A glutamate on a helix of the target, carboxymuconolactone decarboxylase, sat paired with two positive side chains of the starting antibody Fv. All structures and binding effects described here were inferred by computation, and none was measured.

Target sequence: MDAKVDAYKEGMAQMGNELPRVTEAYHAFTGECFADGALNAKQKQLIALGIGLFANNEICTLYHVEEAISSGASDQEIMETAAVAAALGGGHAMSQGVTRLRQALHGKKQIQ

Starting Fv: VH: QVQLQESGPGLVKPSETLSLTCTVSGFSISDDQWHWVRQAPGKGLEWLGVIFSDGRTNYNTPFTSRLTISVDTSKNQFSLKLSSVTAADTAVYYCARLRNGAFEHWGQGTLVTVSS VL: EIVLTQSPDFQSVTPKEKVTITCRASQSVFYKLHWYQQKPDQSPKLLIKHASQLASGIPSRFSGSGSGTDFTLTINSLEAEDAATYYCQQRDILLYTFGQGTKLEIK

Modelled complex:
Amino acid sequence: MDAKVDAYKEGMAQMGNELPRVTEAYHAFTGECFADGALNAKQKQLIALGIGLFANNEICTLYHVEEAISSGASDQEIMETAAVAAALGGGHAMSQGVTRLRQALHGKKQIQ
Amino acid sequence: QVQLQESGPGLVKPSETLSLTCTVSGFSISDDQWHWVRQAPGKGLEWLGVIFSDGRTNYNTPFTSRLTISVDTSKNQFSLKLSSVTAADTAVYYCARLRNGAFEHWGQGTLVTVSS
Amino acid sequence: EIVLTQSPDFQSVTPKEKVTITCRASQSVFYKLHWYQQKPDQSPKLLIKHASQLASGIPSRFSGSGSGTDFTLTINSLEAEDAATYYCQQRDILLYTFGQGTKLEIK
Repeated sequence: MDAKVDAYKEGMAQMGNELPRVTEAYHAFTGECFADGALNAKQKQLIALGIGLFANNEICTLYHVEEAISSGASDQEIMETAAVAAALGGGHAMSQGVTRLRQALHGKKQIQ
Repeated sequence: QVQLQESGPGLVKPSETLSLTCTVSGFSISDDQWHWVRQAPGKGLEWLGVIFSDGRTNYNTPFTSRLTISVDTSKNQFSLKLSSVTAADTAVYYCARLRNGAFEHWGQGTLVTVSS
Repeated sequence: EIVLTQSPDFQSVTPKEKVTITCRASQSVFYKLHWYQQKPDQSPKLLIKHASQLASGIPSRFSGSGSGTDFTLTINSLEAEDAATYYCQQRDILLYTFGQGTKLEIK
């Protein structure tokens, strides 16, 4: 168990004492987001893990790897999720280079 | 509807192996978590262990040396074996399907008595 | 291991009364606390999931609240059919525990 995830859970419990209606609404909303549907709970937790990795949110990443494990994700599935997030990191920069940046270079050369 | 049904011998001798099978109908056993829970007469519920459709397991600490849970996806079944039983293992045994951390579906339960 | 302690162990109740059952966790379980009803000679039945979400088909007189370590199951207007034993349950990364149970009997 990760100490940072435990601290987050305790902080949210404290928030539940301070702002109980906000905390209750938040958990009801997230509970519906992660409910089984066309994607099952494991798939949704792996998606959340990928989002946490891409957003560089350590607590979100560690929390959702725990949820993925609890939902039956294997080590291989977790590492493949990391690979997808890594691909998007690279694509984030490359997609701009081959479109927006190339257009800007074309515009500057046309002026001169 | 999802239905679970336990089957197996209702009487087991001390030191022998308790063996039960849970047959799942109305749903495929793939991608879900399948659990065994027991209840000694007059006592509370006790979680025994879980198996995933890919064969990975996790067992409650007191049972790690005696418990084996297995799955047969072609028969839509999962099974329990508890070795070296004593009178303390007399209980109603339930199979259960867990979704999002809660046991949503339960079998009817089967009493297993450990007695000479 | 996370221990769940219910209170009371037993309660004799009158129909139409409001009944409150508590579950205390030895460590924070966040909102991931679930409640079950077990009538005599029957399997447990899920009542409340994730502290406060009513399970499908459960009457609205049942409600749950709490987060972290302290949780409450409430029956707002007890009916005779609610005589049963109630259990709370939690999950801590592939480990599952139940409270010791609270038995409700009708006076």

Numbering is sequential along each chain and follows no antibody scheme. Binder residues are marked HC (heavy chain) or LC (light chain); unmarked residues belong to the target. The glutamate was Glu67, and its partners were LC Lys32 and LC Arg91. Each round applied swaps to the working design, the best so far.

Round 1 combined HC Phe52Tyr, LC Phe30Thr and LC Ile93Glu. HC Phe52 had rested on Gly72, LC Phe30 on Tyr8, Lys9, Met12, His27 and Tyr63, and LC Ile93 on Met1, Glu66 and Ile69. Compared with the start, this binder showed a large loss of predicted affinity. It could not be placed reliably, but stripping nonpolar surface and bringing a carboxylate near Glu66 may both have hurt.

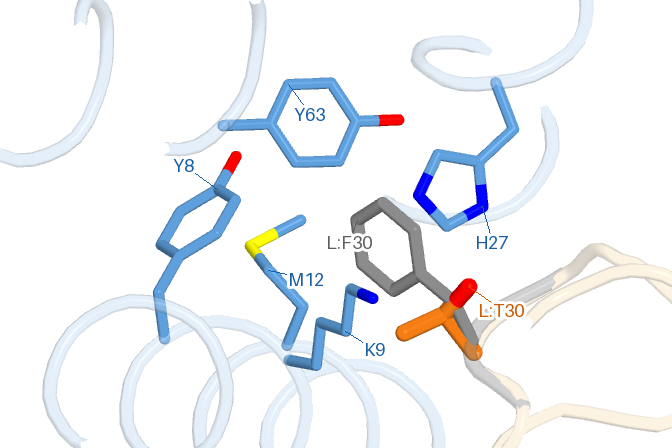
LC Phe30Thr laid onto the earlier pose, with the old side chain gray, the new one orange, and target Tyr8, Lys9, Met12, His27 and Tyr63 blue. Here and below, any dashes link polar atoms that lie close in one sampled model; the description keeps to bonds found in a majority of the models.

Round 2 tried LC Arg91Asp and LC Asp92Phe. The arginine had paired with Glu67 and hydrogen-bonded to Ser70, while the aspartate grazed Met1. With these swaps, modelled binding weakened sharply. No dependable structure emerged, though the charge reversal plausibly turned attraction to Glu67 into repulsion.

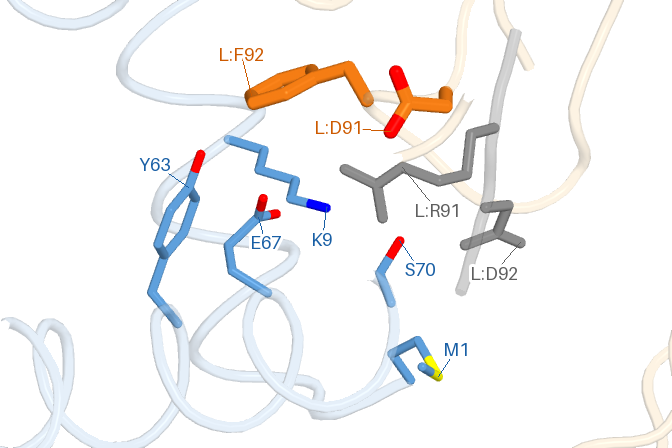
LC Arg91Asp and LC Asp92Phe, with Met1, Glu67 and Ser70.

Round 3 made HC Arg99Tyr and LC Ile93Ser, replacing the salt-bridge partner of Asp36 and the side chain against Met1, Glu66 and Ile69. Once these were applied, contact with the target was expected to weaken greatly. The binding geometry was uncertain, so either lost interaction could have been responsible.

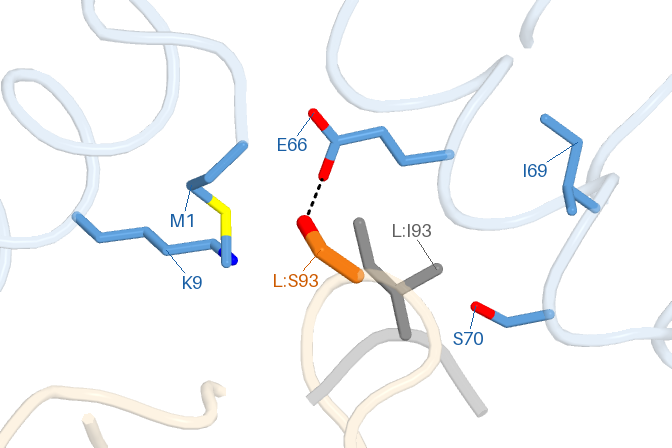
LC Ile93Ser, with Met1, Glu66 and Ile69.

Round 4 introduced HC Asn58His, at a position without lasting contact, and LC Phe30Leu and LC Ile93Thr, at the Met12 and Ile69 patches respectively. Against the starting design, predicted affinity was essentially unchanged, and the swaps were set aside. The leucine kept every neighbor except His27, and the threonine touched Ile69 while its backbone hydrogen-bonded to Ser70. Small gains and losses may have cancelled.

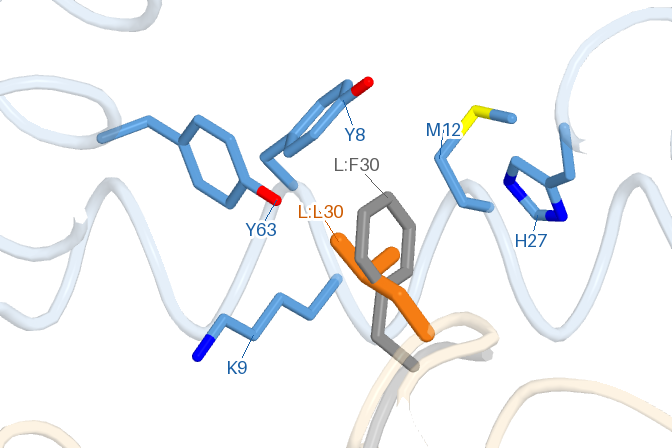
LC Phe30Leu, with Tyr8, Met12, His27 and Tyr63.

Round 5 brought HC Gly101Tyr, LC Phe30Ile and LC Ser52His. The glycine had lacked a stable partner, the phenylalanine covered the Met12 patch, and the serine brushed Glu24. With these swaps, predicted binding improved, and this became the working design.

HC Tyr101 lay against Phe34 and Ala41 and hydrogen-bonded to Gln45 and the Phe34 backbone. LC Ile30 preserved its patch, LC His52 settled against Glu24, and HC Asn100 gained hydrogen bonds to Asp36, although LC Arg91 released Ser70. Tyrosine offers both a broad ring and a hydroxyl, which probably suited this partly polar site, but its contribution was not isolated.

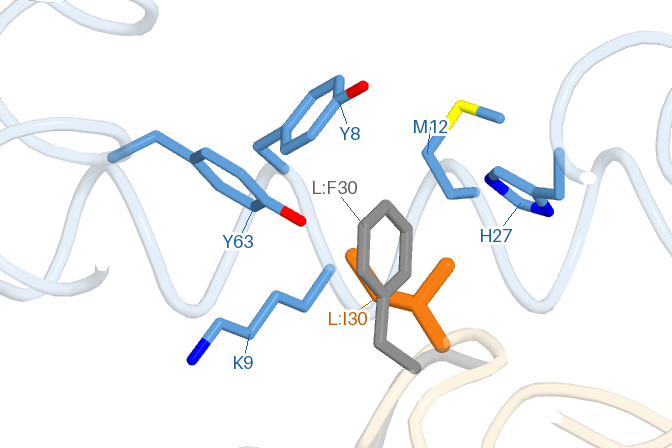
LC Phe30Ile, with Tyr8, Met12, His27 and Tyr63.

Round 6 paired LC Val29Ile with LC Ile93Thr. The valine had made no regular target contact, and LC Ile93 had leaned on Met1. With the pair applied, the interaction was expected to strengthen, and both were kept. Yet LC Ile29 found no partner, LC Thr93 only skimmed Met1, and LC Ile30 lost Tyr8 and His27. The contacts did not explain the gain.

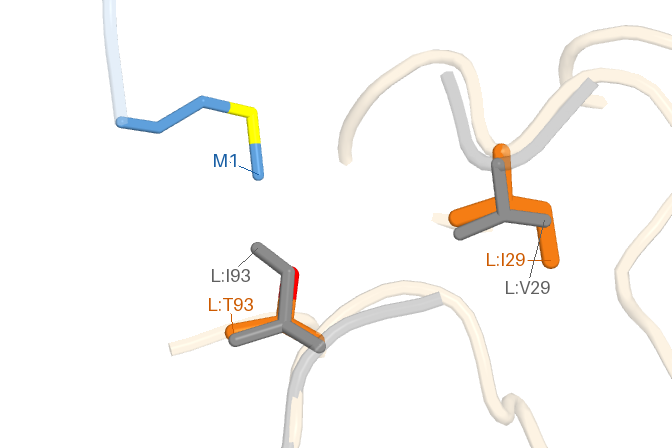
LC Ile93Thr and LC Val29Ile, with Met1.

Round 7 tested HC Gln33Asn, HC Asn58His and HC Leu98Ile. Only the glutamine had reached the target, lightly, at Ser70 and Ser71. Relative to the working design, this binder gained predicted affinity, and all three swaps were carried forward. HC Asn33 hydrogen-bonded to the Ser71 backbone, while the other two remained without steady partners. The shorter amide may have fitted the distance better, though indirect effects of its companions remained possible.

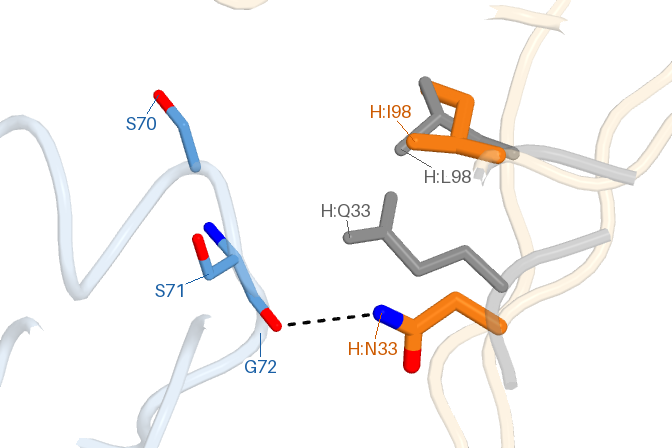
HC Gln33Asn and HC Leu98Ile, with Ser70, Ser71 and Gly72.

Round 8 made HC Phe52His, LC Lys32Leu and LC Asp92Phe. The phenylalanine had covered Gly72, the lysine bonded to Tyr63 and Glu67, and the aspartate by now paired with Lys9. With these swaps, computed binding fell steeply. The binder shifted, both salt bridges vanished, and HC His52 merely grazed Ile69. LC Phe92 still met Lys9, but nonpolar side chains apparently could not replace the charge pairs.

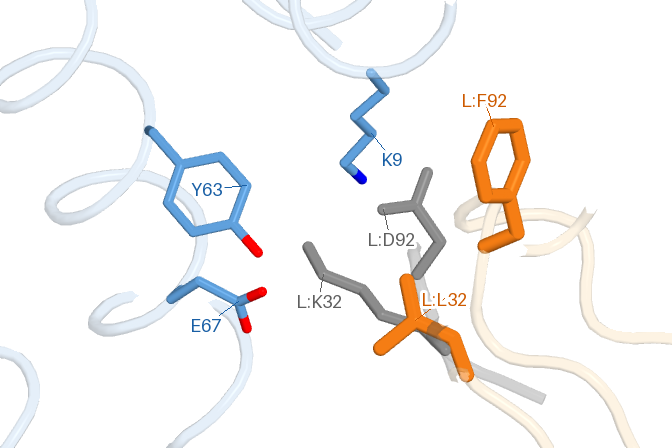
LC Asp92Phe and LC Lys32Leu, with Lys9, Tyr63 and Glu67.

Round 9 tried HC Tyr101Asn, LC Ile30Leu and LC His52Ser, whose predecessors had occupied the Phe34 site, the Met12 patch and the surface of Glu24. When these were applied, contact was predicted to weaken. Neither asparagine nor serine held the target, probably for lack of reach, and the leucine traded His27 for Tyr8.

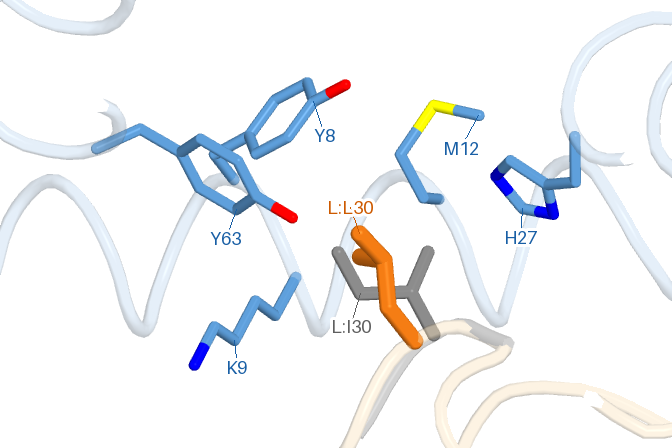
LC Ile30Leu, with Tyr8, Met12, His27 and Tyr63.

Round 10 combined HC Tyr101Leu, LC Ser28Arg and LC Tyr96Leu. HC Tyr101 had engaged Phe34, Ala41 and Gln45, the serine had bonded to the Lys9 backbone, and LC Tyr96 had brushed Ser70. Beside the working design, the variant showed a large drop in modelled affinity. LC Arg28 formed a salt bridge with Glu10, but neither leucine kept a partner. The new charge pair seemingly could not make up for the missing tyrosines.

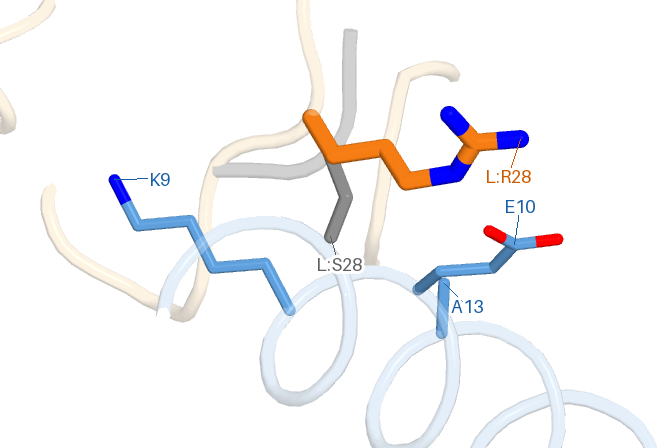
LC Ser28Arg, with Lys9, Glu10 and Ala13.

Round 11 introduced HC Asp54Leu, HC Arg56Tyr and LC Tyr31Phe. The aspartate had sat near the similarly charged Glu77, the arginine had touched Ser74 and bonded to the Gly72 backbone, and the tyrosine had met His27. With these swaps, predicted binding weakened severely. The complex could not be modelled with confidence; losing the arginine's hold on the loop was one possible cause.

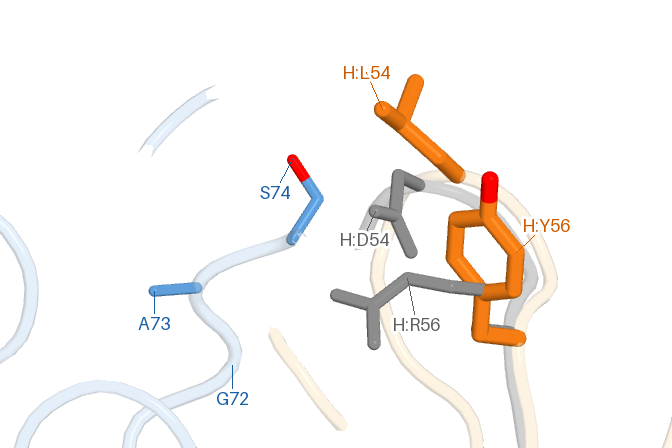
HC Asp54Leu and HC Arg56Tyr laid onto the earlier pose, with Gly72, Ala73 and Ser74.

Round 12 tested HC Asp54Thr near Glu77, LC Ile30Val on the Met12 patch, and LC Leu94Ser at a glancing contact with Ser70. Once they were applied, the grip on the target was expected to loosen. The valine retained Lys9 and Met12 but lost His27 and Tyr63. Being one carbon smaller than isoleucine may have cost more than any relief from repulsion at Glu77.

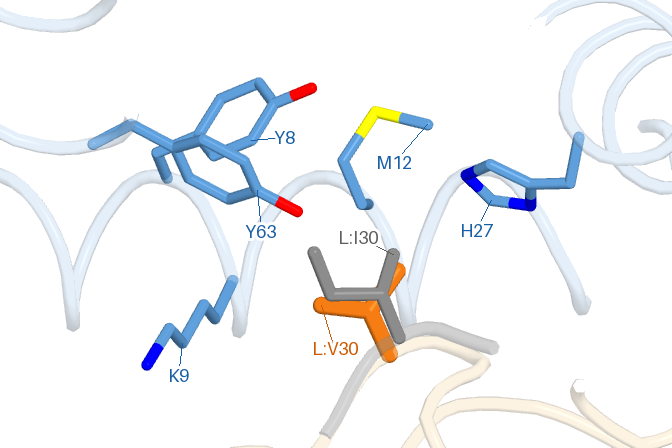
LC Ile30Val, with Lys9, Met12, His27 and Tyr63.

Round 13 made HC Asn33Gln, HC Tyr101Arg and LC Ile30Leu, replacing residues that had held Ser71, the Phe34 site and the Met12 patch. Compared with the working design, this binder lost much of its predicted affinity. HC Arg101 turned toward Glu67, Ser70 and Ser71, the glutamine lacked the backbone bond, and the leucine missed His27. Again, a new salt bridge appeared insufficient with the Phe34 site vacated.

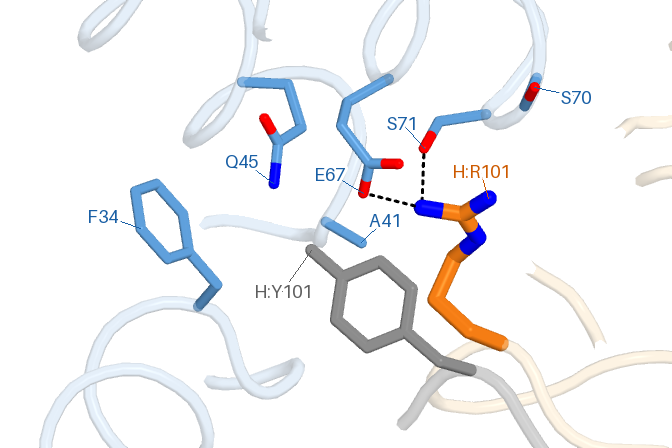
HC Tyr101Arg, with Phe34, Ala41, Gln45, Glu67 and Ser71.

Round 14 brought LC Ile30Leu, LC Tyr31Phe and LC Asp92Trp. The first two positions had shared His27, and the aspartate had paired with Lys9. With these swaps, modelled binding weakened. The phenylalanine kept His27, the leucine did not, and the tryptophan spread over Val5, Lys9 and Tyr63. Since leucine had been tolerated in round 4, the broken salt bridge was a reasonable suspect.

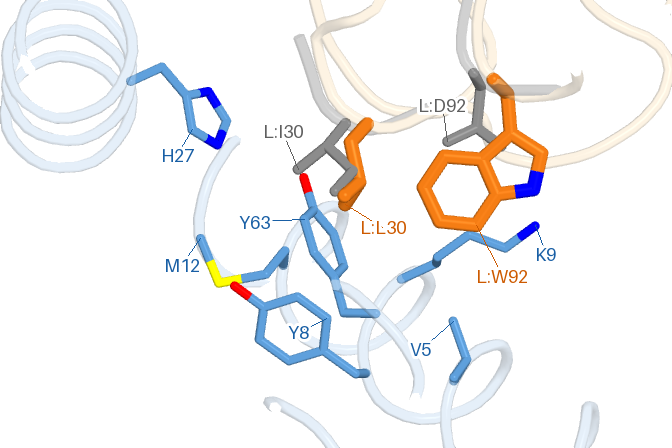
LC Ile30Leu and LC Asp92Trp, with Val5, Lys9, His27 and Tyr63.

Round 15 tried HC Phe52Leu, HC Arg99Gln and LC Tyr96Val, at positions touching Gly72, Asp36 and, faintly, Ser70. When these were applied, contact was predicted to weaken greatly. The leucine still covered Gly72, but the glutamine scarcely reached Asp36 and the valine had no lasting partner. Removing positive charge beside Asp36 may have contributed.

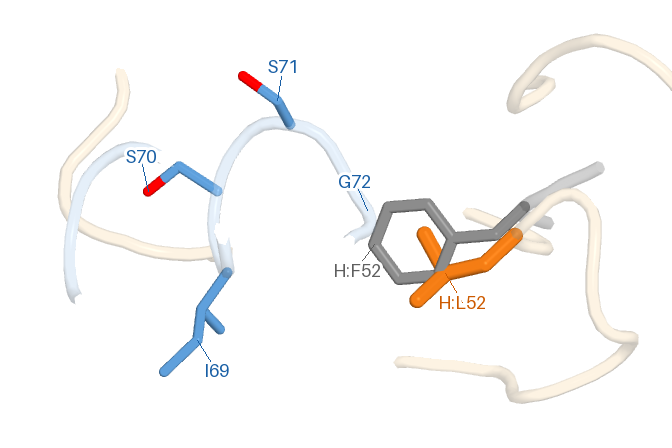
HC Phe52Leu, with Ile69, Ser70, Ser71 and Gly72.

The best design overall came from round 7 and carried the swaps of rounds 5, 6 and 7. It was predicted to bind far better than the start, with moderate confidence in its interface.

Final Fv: VH: QVQLQESGPGLVKPSETLSLTCTVSGFSISDDNWHWVRQAPGKGLEWLGVIFSDGRTHYNTPFTSRLTISVDTSKNQFSLKLSSVTAADTAVYYCARIRNYAFEHWGQGTLVTVSS VL: EIVLTQSPDFQSVTPKEKVTITCRASQSIIYKLHWYQQKPDQSPKLLIKHAHQLASGIPSRFSGSGSGTDFTLTINSLEAEDAATYYCQQRDTLLYTFGQGTKLEIK

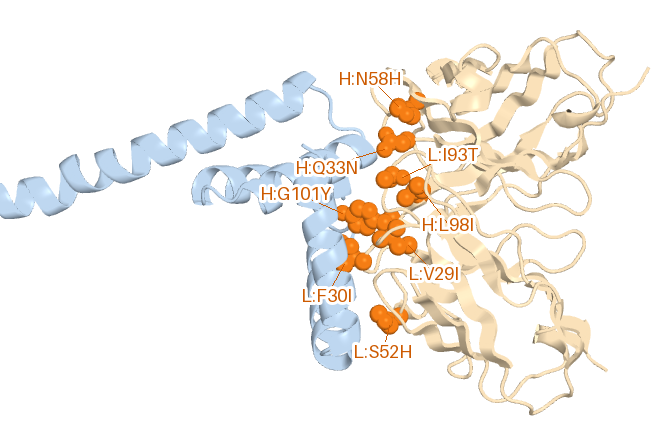
The whole final complex, with the target pale blue, the binder pale orange and the side chains changed from the start as orange spheres.

Because swaps always came in groups, each positional preference remained an inference. On the heavy chain, the predictions favored tyrosine at HC 101 for Phe34, Ala41 and Gln45, a short amide at HC 33 for Ser71, phenylalanine at HC 52 and arginine at HC 56 for the Gly72 loop, and arginine at HC 99 beside Asp36. On the light chain, they favored isoleucine at LC 30 across Met12 and Tyr63, rings at LC 31 and LC 52 for His27 and Glu24, positive charges at LC 32 and LC 91 for Glu67, and aspartate at LC 92 for Lys9. They disfavored reversing those charges or replacing them with nonpolar bulk, shrinking LC 30 to valine or threonine, and giving up HC Tyr101, even for a salt bridge elsewhere.